# Side-chain chemistry at the surface of an EexN family lipoprotein: a computed minibinder series

The target was an EexN family lipoprotein from *Candidatus* Enterovibrio escacola, possibly a single domain of it. The site posed a mixed chemical problem. Greasy residues (L54, L57, I65, M68, F69 and F73) lay among acids (D58, D62) and lysines (K48, K64), so a binder had to bury hydrophobic surface without stranding charge. All structures and rankings here were computed: a score for the interface from a structure prediction model, not a laboratory measurement, settled each outcome. Whether any of these designs binds is unknown.

Target sequence: MFQYLRLLLLAIVLVGCGEATYDVDYYASHDTERLEKLDWCKKSMDRKLLTNCLNALDADTDIKIKKMFGDGFPRT

The starting design was a 75-residue helical minibinder that met the target mainly through helices 1 and 4.

Starting design: RRESEEFLRKVLEKLMRYAKDNPEISMFIKDLIESGESLSQAISALQSYPSNKSGSDILSKMVDFLEENAEFLNV

Structure prediction before any mutation:
Amino acid sequence: MFQYLRLLLLAIVLVGCGEATYDVDYYASHDTERLEKLDWCKKSMDRKLLTNCLNALDADTDIKIKKMFGDGFPRT
Amino acid sequence: RRESEEFLRKVLEKLMRYAKDNPEISMFIKDLIESGESLSQAISALQSYPSNKSGSDILSKMVDFLEENAEFLNV
């Protein structure tokens, strides 16, 4: 019954294909995952161009800018 | 030419957007983006901004931010 094996292999591939793509909002709300991803991303220039790395950096940059400048700039 | 310039550009665009209520600062940052300078050149330009002008303290914070995040902004 190789049809069941094929279906099982397809399910394993979908689950085991690794990391799903996460958007900026996800990383903004998940501090631990964001920080771990950024640490991984900075280890190689090739990684820095990956979608998850760009989105994690985008979210982290927004958070840090808001902390540093949120009270200083847009309060008028 | 380095691919890390894309990270620097993204960060400078965010700083420009945060400075939108101060057109002198936002134009200054826009010029940095358009010049395509490296991280060290961008920091030097921000530090050259006149310290007696309105917004110089904000640029000092931007320099601090860039230096704290240099591992992502440099290759």

## The two long helices

Trial 1 combined E6R, Y18F, M62F and F72V. In the starting design, binder E6 made only slight contact with target L49, Y18 packed against I65, M62 lay against F69 and F73, and F72 filled a space beside L38, K42 and L57. The variant ranked about the same, and the starting design was kept. F18 reached I65, K66 and F73, and F62 held the old contacts of M62, but R6 touched nothing steadily and V72 kept only weak contact with K48 and L57. The smaller V72 probably gave up packing that F18 gained elsewhere.

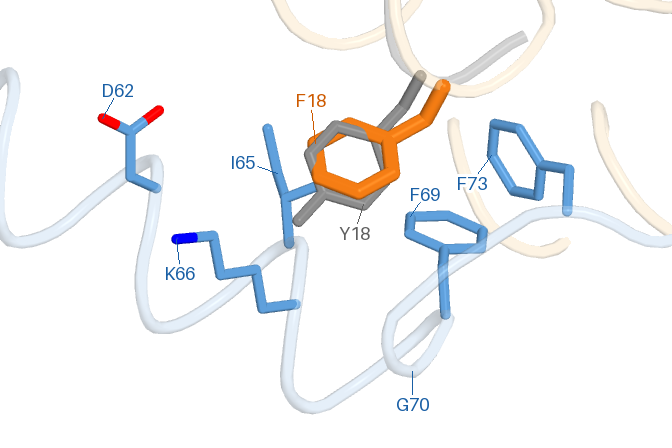
Close-up of Y18F near target residues I65, F69 and F73, with the old side chain in gray, the new one in orange and the target's residues in blue. Each close-up shows one of several predicted models, with close polar atoms joined by dashes; only those that persist from model to model count as bonds in the text.

Trial 2 combined E3R, F7Y, D57E and F65I. Binder E3 had packed on M45 and L49, F7 on K48, L54 and L57, and F65 on T61, K64, I65 and M68; D57 had no steady contact. This combination ranked better, and all four substitutions were carried forward. The pose shifted. The R3 side chain now hydrogen-bonded to the backbone of L49, while Y7 packed on L57 and D58 and hydrogen-bonded to T61 and to the backbone of L57 and D58. I65 of the binder kept I65 and M68 of the target, and binder E68 gained a salt bridge with K64. Tyrosine's hydroxyl likely helped an aromatic ring suit this partly polar spot, though the four changes were not separated.

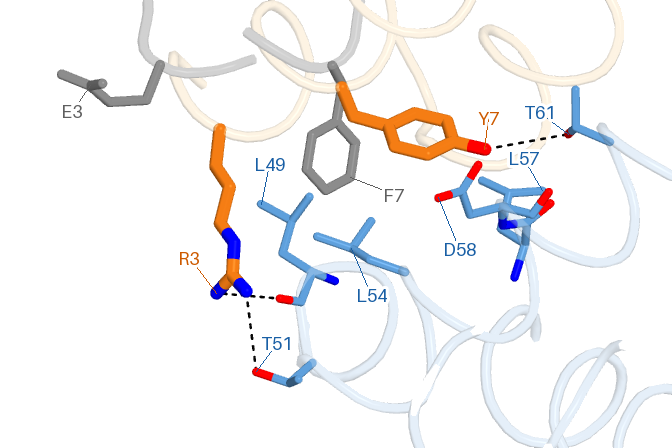
Close-up of F7Y and E3R near target residues L49, L57, D58 and T61, with the old binder laid onto the new pose.

## The start of helix 1 and the end of helix 4

Trial 3 combined R3L and F72M. In the working design, R3 hydrogen-bonded to the backbone of L49, and F72 packed on L38, C41, K42, K48 and L57 while its own backbone hydrogen-bonded to K48. The pair ranked worse and was dropped. The model gave no placement firm enough for new contacts to be read. Leucine cannot replace arginine's side-chain hydrogen bond, which may have contributed.

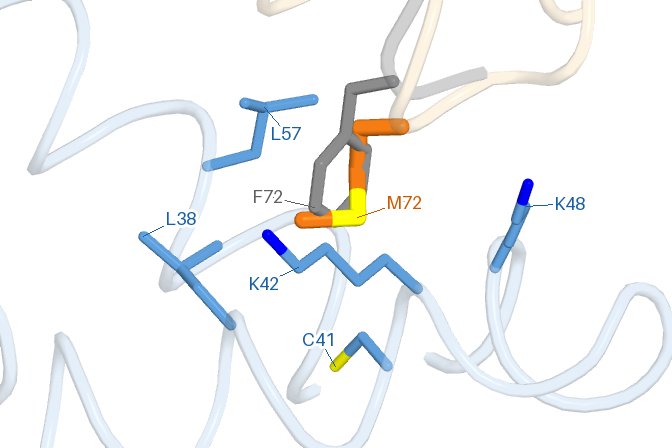
Close-up of F72M beside target residues L38, C41, K42, K48 and L57.

Trial 4 combined V11I, I65V and F72A. Binder V11 packed on T61, binder I65 on I65 and M68 of the target, and F72 on the broad patch just described. The result ranked about the same, so the working design stood. I11 and V65 preserved the contacts of their predecessors, whereas A72 retained only L57. Y7 lost its hydrogen bond to T61, while R1 gained packing on L49 and K61 on M68. The first two swaps exchanged one greasy side chain for another of similar size, which may be why those contacts survived.

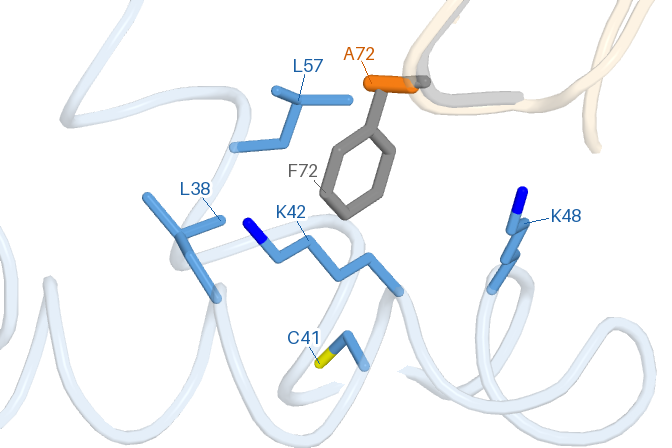
Close-up of F72A beside target residues L38, C41, K42, K48 and L57.

Trial 5 made one substitution, R1M, at the loop before helix 1, where R1 had made only slight contact with L49. It ranked better, and M1 was carried forward. M1 had no steady contact with the target, so the contacts do not explain the gain.

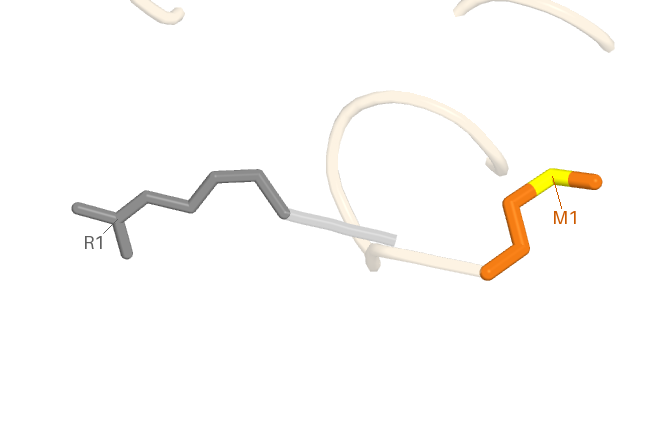
Close-up of R1M, with the old binder laid onto the new pose and no target residue close enough to be drawn.

## The aromatic patch and the helix 4 face

Trial 6 combined Y18L, D21G, A45E and I58M. Y18 packed on I65, F69 and F73 of the target, and I58 on F69; D21 and A45 had no steady contact. The outcome was about the same rank, and the working design was unchanged. L18 kept I65 and F69 but not F73, while M58 touched both F69 and F73. Both new side chains were hydrophobic, in keeping with their greasy neighbors.

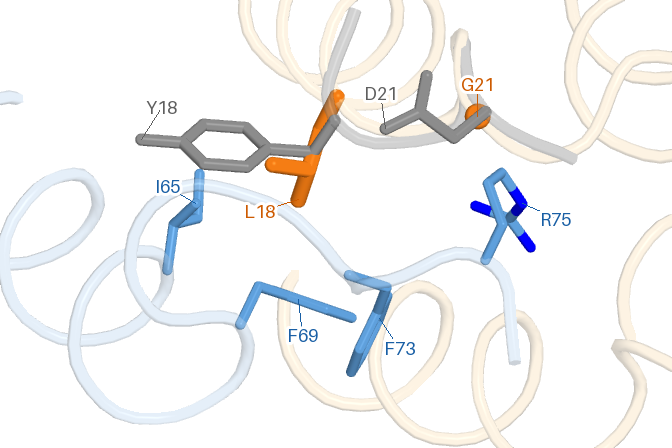
Close-up of Y18L and D21G near target residues I65, F69, F73 and R75.

Trial 7 combined G55A with F72A. G55 lacked steady contact, and F72 still covered L38, C41, K42, K48 and L57. The pair ranked better, and both substitutions were carried forward. A55 came just within reach of T76, and A72 kept packing on L57. Elsewhere, Y7 gained L54, K14 gained packing on D62, and N74 gained packing on K48. Alanine's small size may have let neighboring residues settle closer, but F72A had brought no gain in its earlier combination, so the improvement cannot be assigned to it.

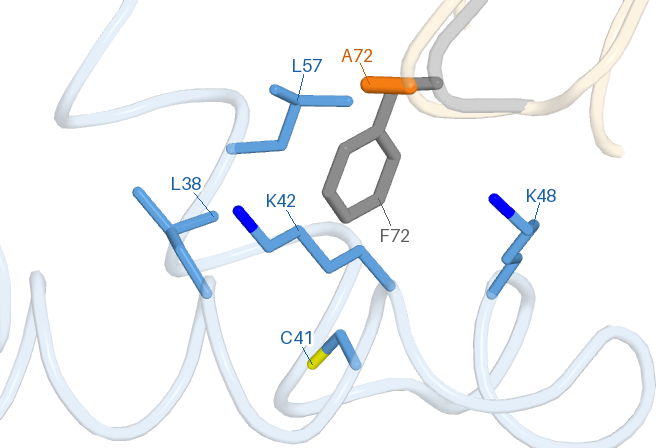
Close-up of F72A beside target residues L38, C41, K42, K48 and L57.

Trial 8 combined K14V and I58Y. K14 formed salt bridges with D58 and D62 and packed on D62 and I65; I58 packed on F69, F73 and P74. The variant ranked far worse and was discarded. Its predicted pose was too uncertain to show what V14 or Y58 touched. Valine carries no charge to answer the two acids, a likely part of the loss, although Y58 was changed at the same time.

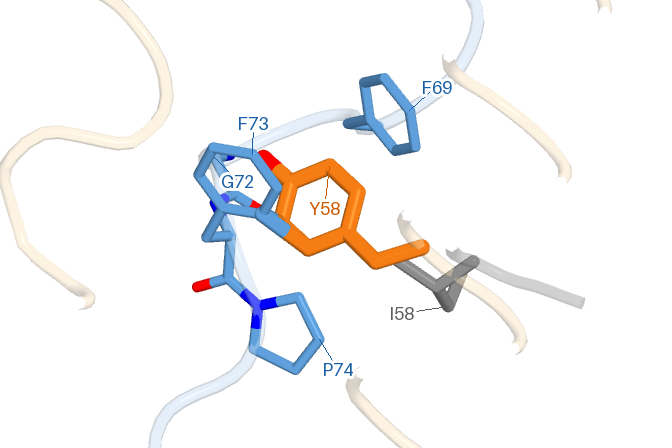
Close-up of I58Y near target residues F69, G72, F73 and P74.

## Position 18 and the loop after helix 4

Trial 9 combined Y18L and N74Y. Y18 packed on I65 and F69 of the target, and N74, in the closing loop, packed on M45 and K48. This pair ranked far worse and was not kept. No reliable contacts could be assigned to either new residue. Y18L had been tolerated in an earlier combination, which turns suspicion toward the bulkier Y74 without proving it.

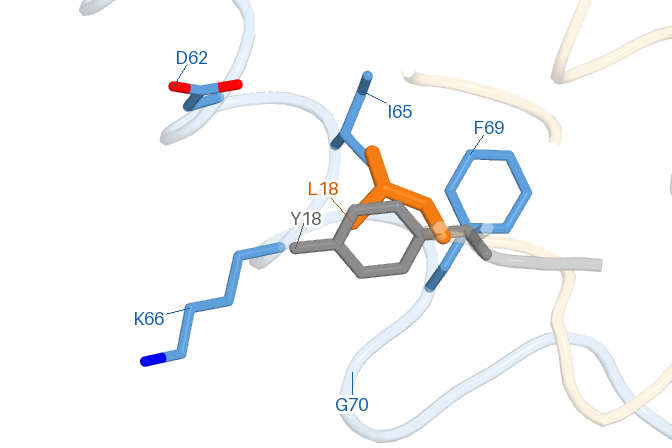
Close-up of Y18L near target residues D62, I65 and F69, with the variant laid onto the earlier design's pose.

Trial 10 combined M1S, Y18L and M27A. Y18 still packed on I65 and F69, while M1 and M27 had no steady contact. The trio ranked better, and all three substitutions were carried forward. L18 packed on I65, F69 and G72, and S1 came into slight contact with L49. R3 gained packing on L49, but K10 lost a salt bridge with D58 and K14 lost its packing on D62. Leucine evidently could cover this greasy patch without an aromatic ring, though its share of the gain is unknown.

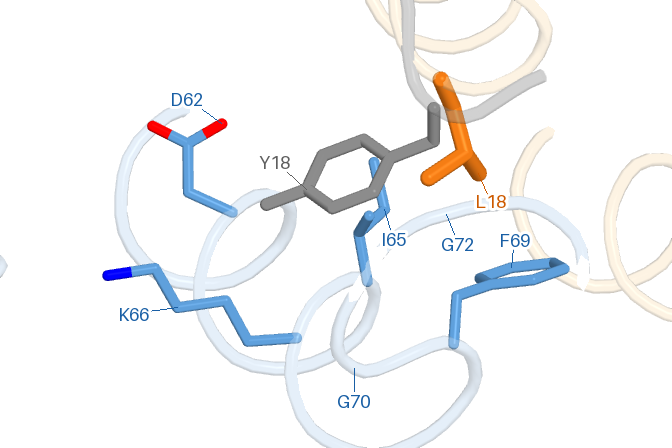
Close-up of Y18L near target residues I65, F69 and G72.

Trial 11 combined S4R and I58N. S4 made slight contact with L49, and I58 packed on F69, F73 and P74. The variant ranked better, and R4 and N58 joined the working design. R4 still only grazed L49, and N58 kept all three of I58's contacts. K10 regained its salt bridge with D58, and K14 gained packing on T61. Asparagine's polarity may suit a partly exposed edge of the patch, but the two substitutions were not tested apart.

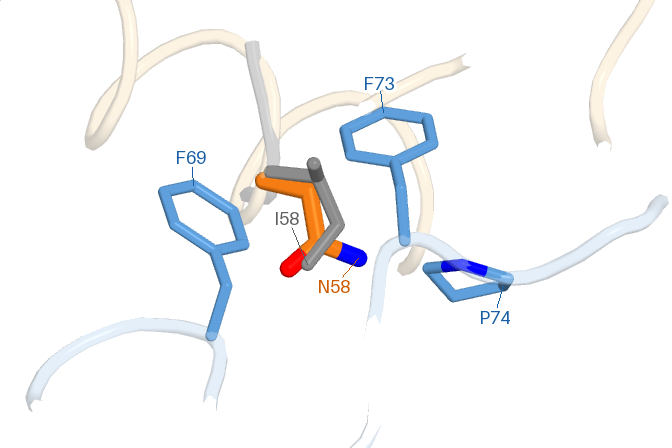
Close-up of I58N near target residues F69, F73 and P74.

Trial 12 combined N22H, Q47K and N58M. N22 packed on F73 and R75, and its side chain hydrogen-bonded to the backbone of P74; N58 packed on F69, F73 and P74; Q47 had no steady contact. The trio ranked worse and was set aside. H22 lost every steady contact, and M58 only skimmed F69. Y7 also lost its hydrogen bonds to the backbone of L57 and D58. The loss of N22's contacts probably mattered, but it cannot be separated from the change at position 58.

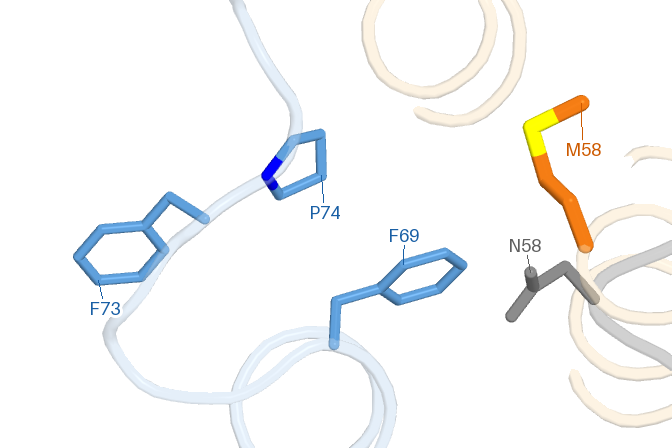
Close-up of N58M near target residues F69, F73 and P74.

## The charged center

Trial 13 combined Y7R, K14E and E68Y. Y7 packed on L54, L57 and D58 and hydrogen-bonded to T61 and to the backbone of L57 and D58. K14 held salt bridges with D58 and D62, and E68 held one with K64. The combination ranked far worse and was rejected. R7 kept L54 and formed a salt bridge with D58, and Y68 packed on L57 and K64 and hydrogen-bonded to D60. E14, however, sat close to D62, where like charges would be expected to repel.

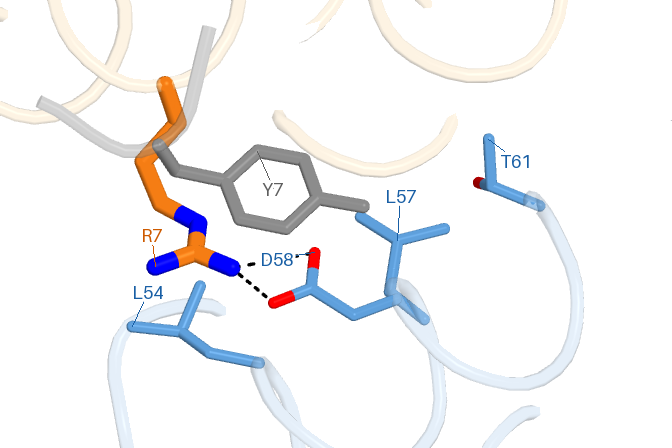
Close-up of Y7R near target residues L54, L57, D58 and T61.

## Helix 3 and the close-packed helix faces

Trial 14 made one substitution, L39F, in helix 3, where L39 had no steady contact with the target. It ranked about the same, and L39 was retained. F39 made no steady contact either, consistent with a position away from the interface.

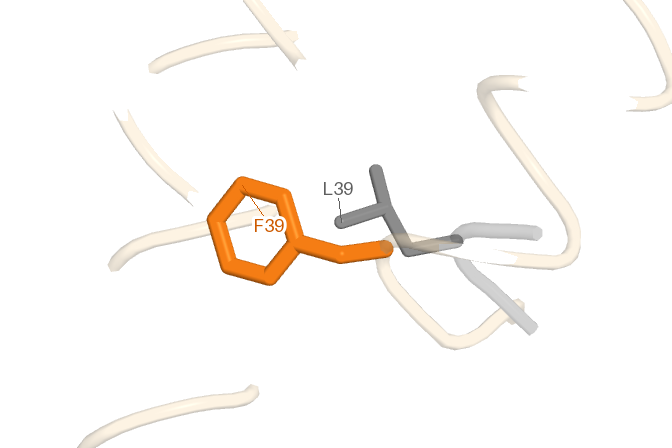
Close-up of L39F, with no target residue close enough to be drawn.

Trial 15 made one substitution, A19L, in helix 1, where A19 packed on F73. It ranked far worse, and A19 stayed. The pose became too uncertain for L19's contacts to be described. Because nothing else changed, the loss belongs to this substitution; the larger side chain probably had too little room.

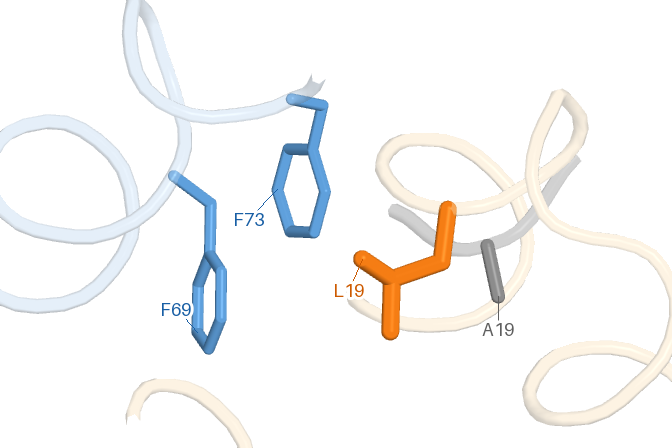
Close-up of A19L near target residues F69 and F73.

Trial 16 combined N58M, L59V and S60A. N58 packed on F69, F73 and P74, L59 made slight contact with F73, and S60 had no steady contact. The trio ranked worse, and none of it was adopted. M58 retained only a faint contact with F69, and V59 lost its touch on F73. A19, I25 and M62 of the binder also lost their packing on F73. The weakened hold on this aromatic residue is a plausible reason, with no single substitution isolated.

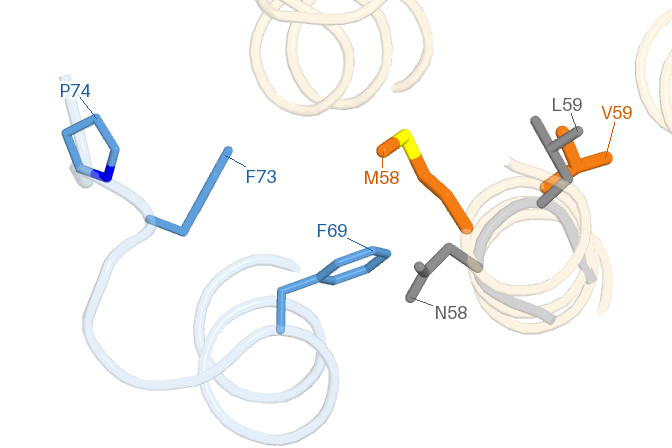
Close-up of N58M and L59V near target residues F69, F73 and P74.

## The final design

The best design was the one reached in trial 11. It ranked far better than the starting design, with a confidently predicted interface.

Final design: SRRREEYLRKVLEKLMRLAKDNPEISAFIKDLIESGESLSQAISALQSYPSNKSASENLSKMVDILEENAEALNV

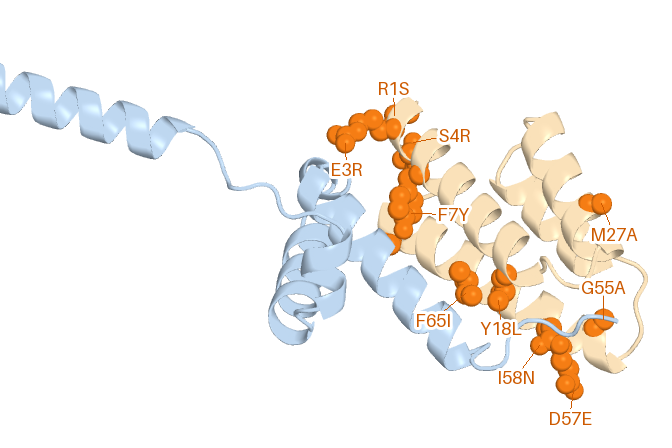
The whole final complex, with the target in pale blue, the binder in pale orange and the side chains that differ from the start shown as orange spheres.

## What this target wants from a binder

The predictions favored a positive charge at binder position 14, facing D58 and D62. Both combinations that removed K14 ranked far worse, though neither tested it alone. At position 7 they favored tyrosine, which joined packing on L54 and L57 to hydrogen bonds, and at position 3 arginine, which reached the backbone of L49. Those preferences also came from combined changes.

Around F69 and F73, the clearest lesson was to keep position 19 small. Leucine served at position 18 in the final design, but its results varied with its companions. Asparagine was favored at position 58, since both returns to methionine ranked worse, each alongside other changes. N22 was best left in place to meet F73, R75 and P74.

On helix 4, a medium-sized hydrophobic residue at position 65 suited I65 and M68 of the target, E68 paired with K64, and alanine was sufficient at position 72. The predictions advised against acid near D62, added bulk at position 19 and, more tentatively, a large aromatic residue at position 74.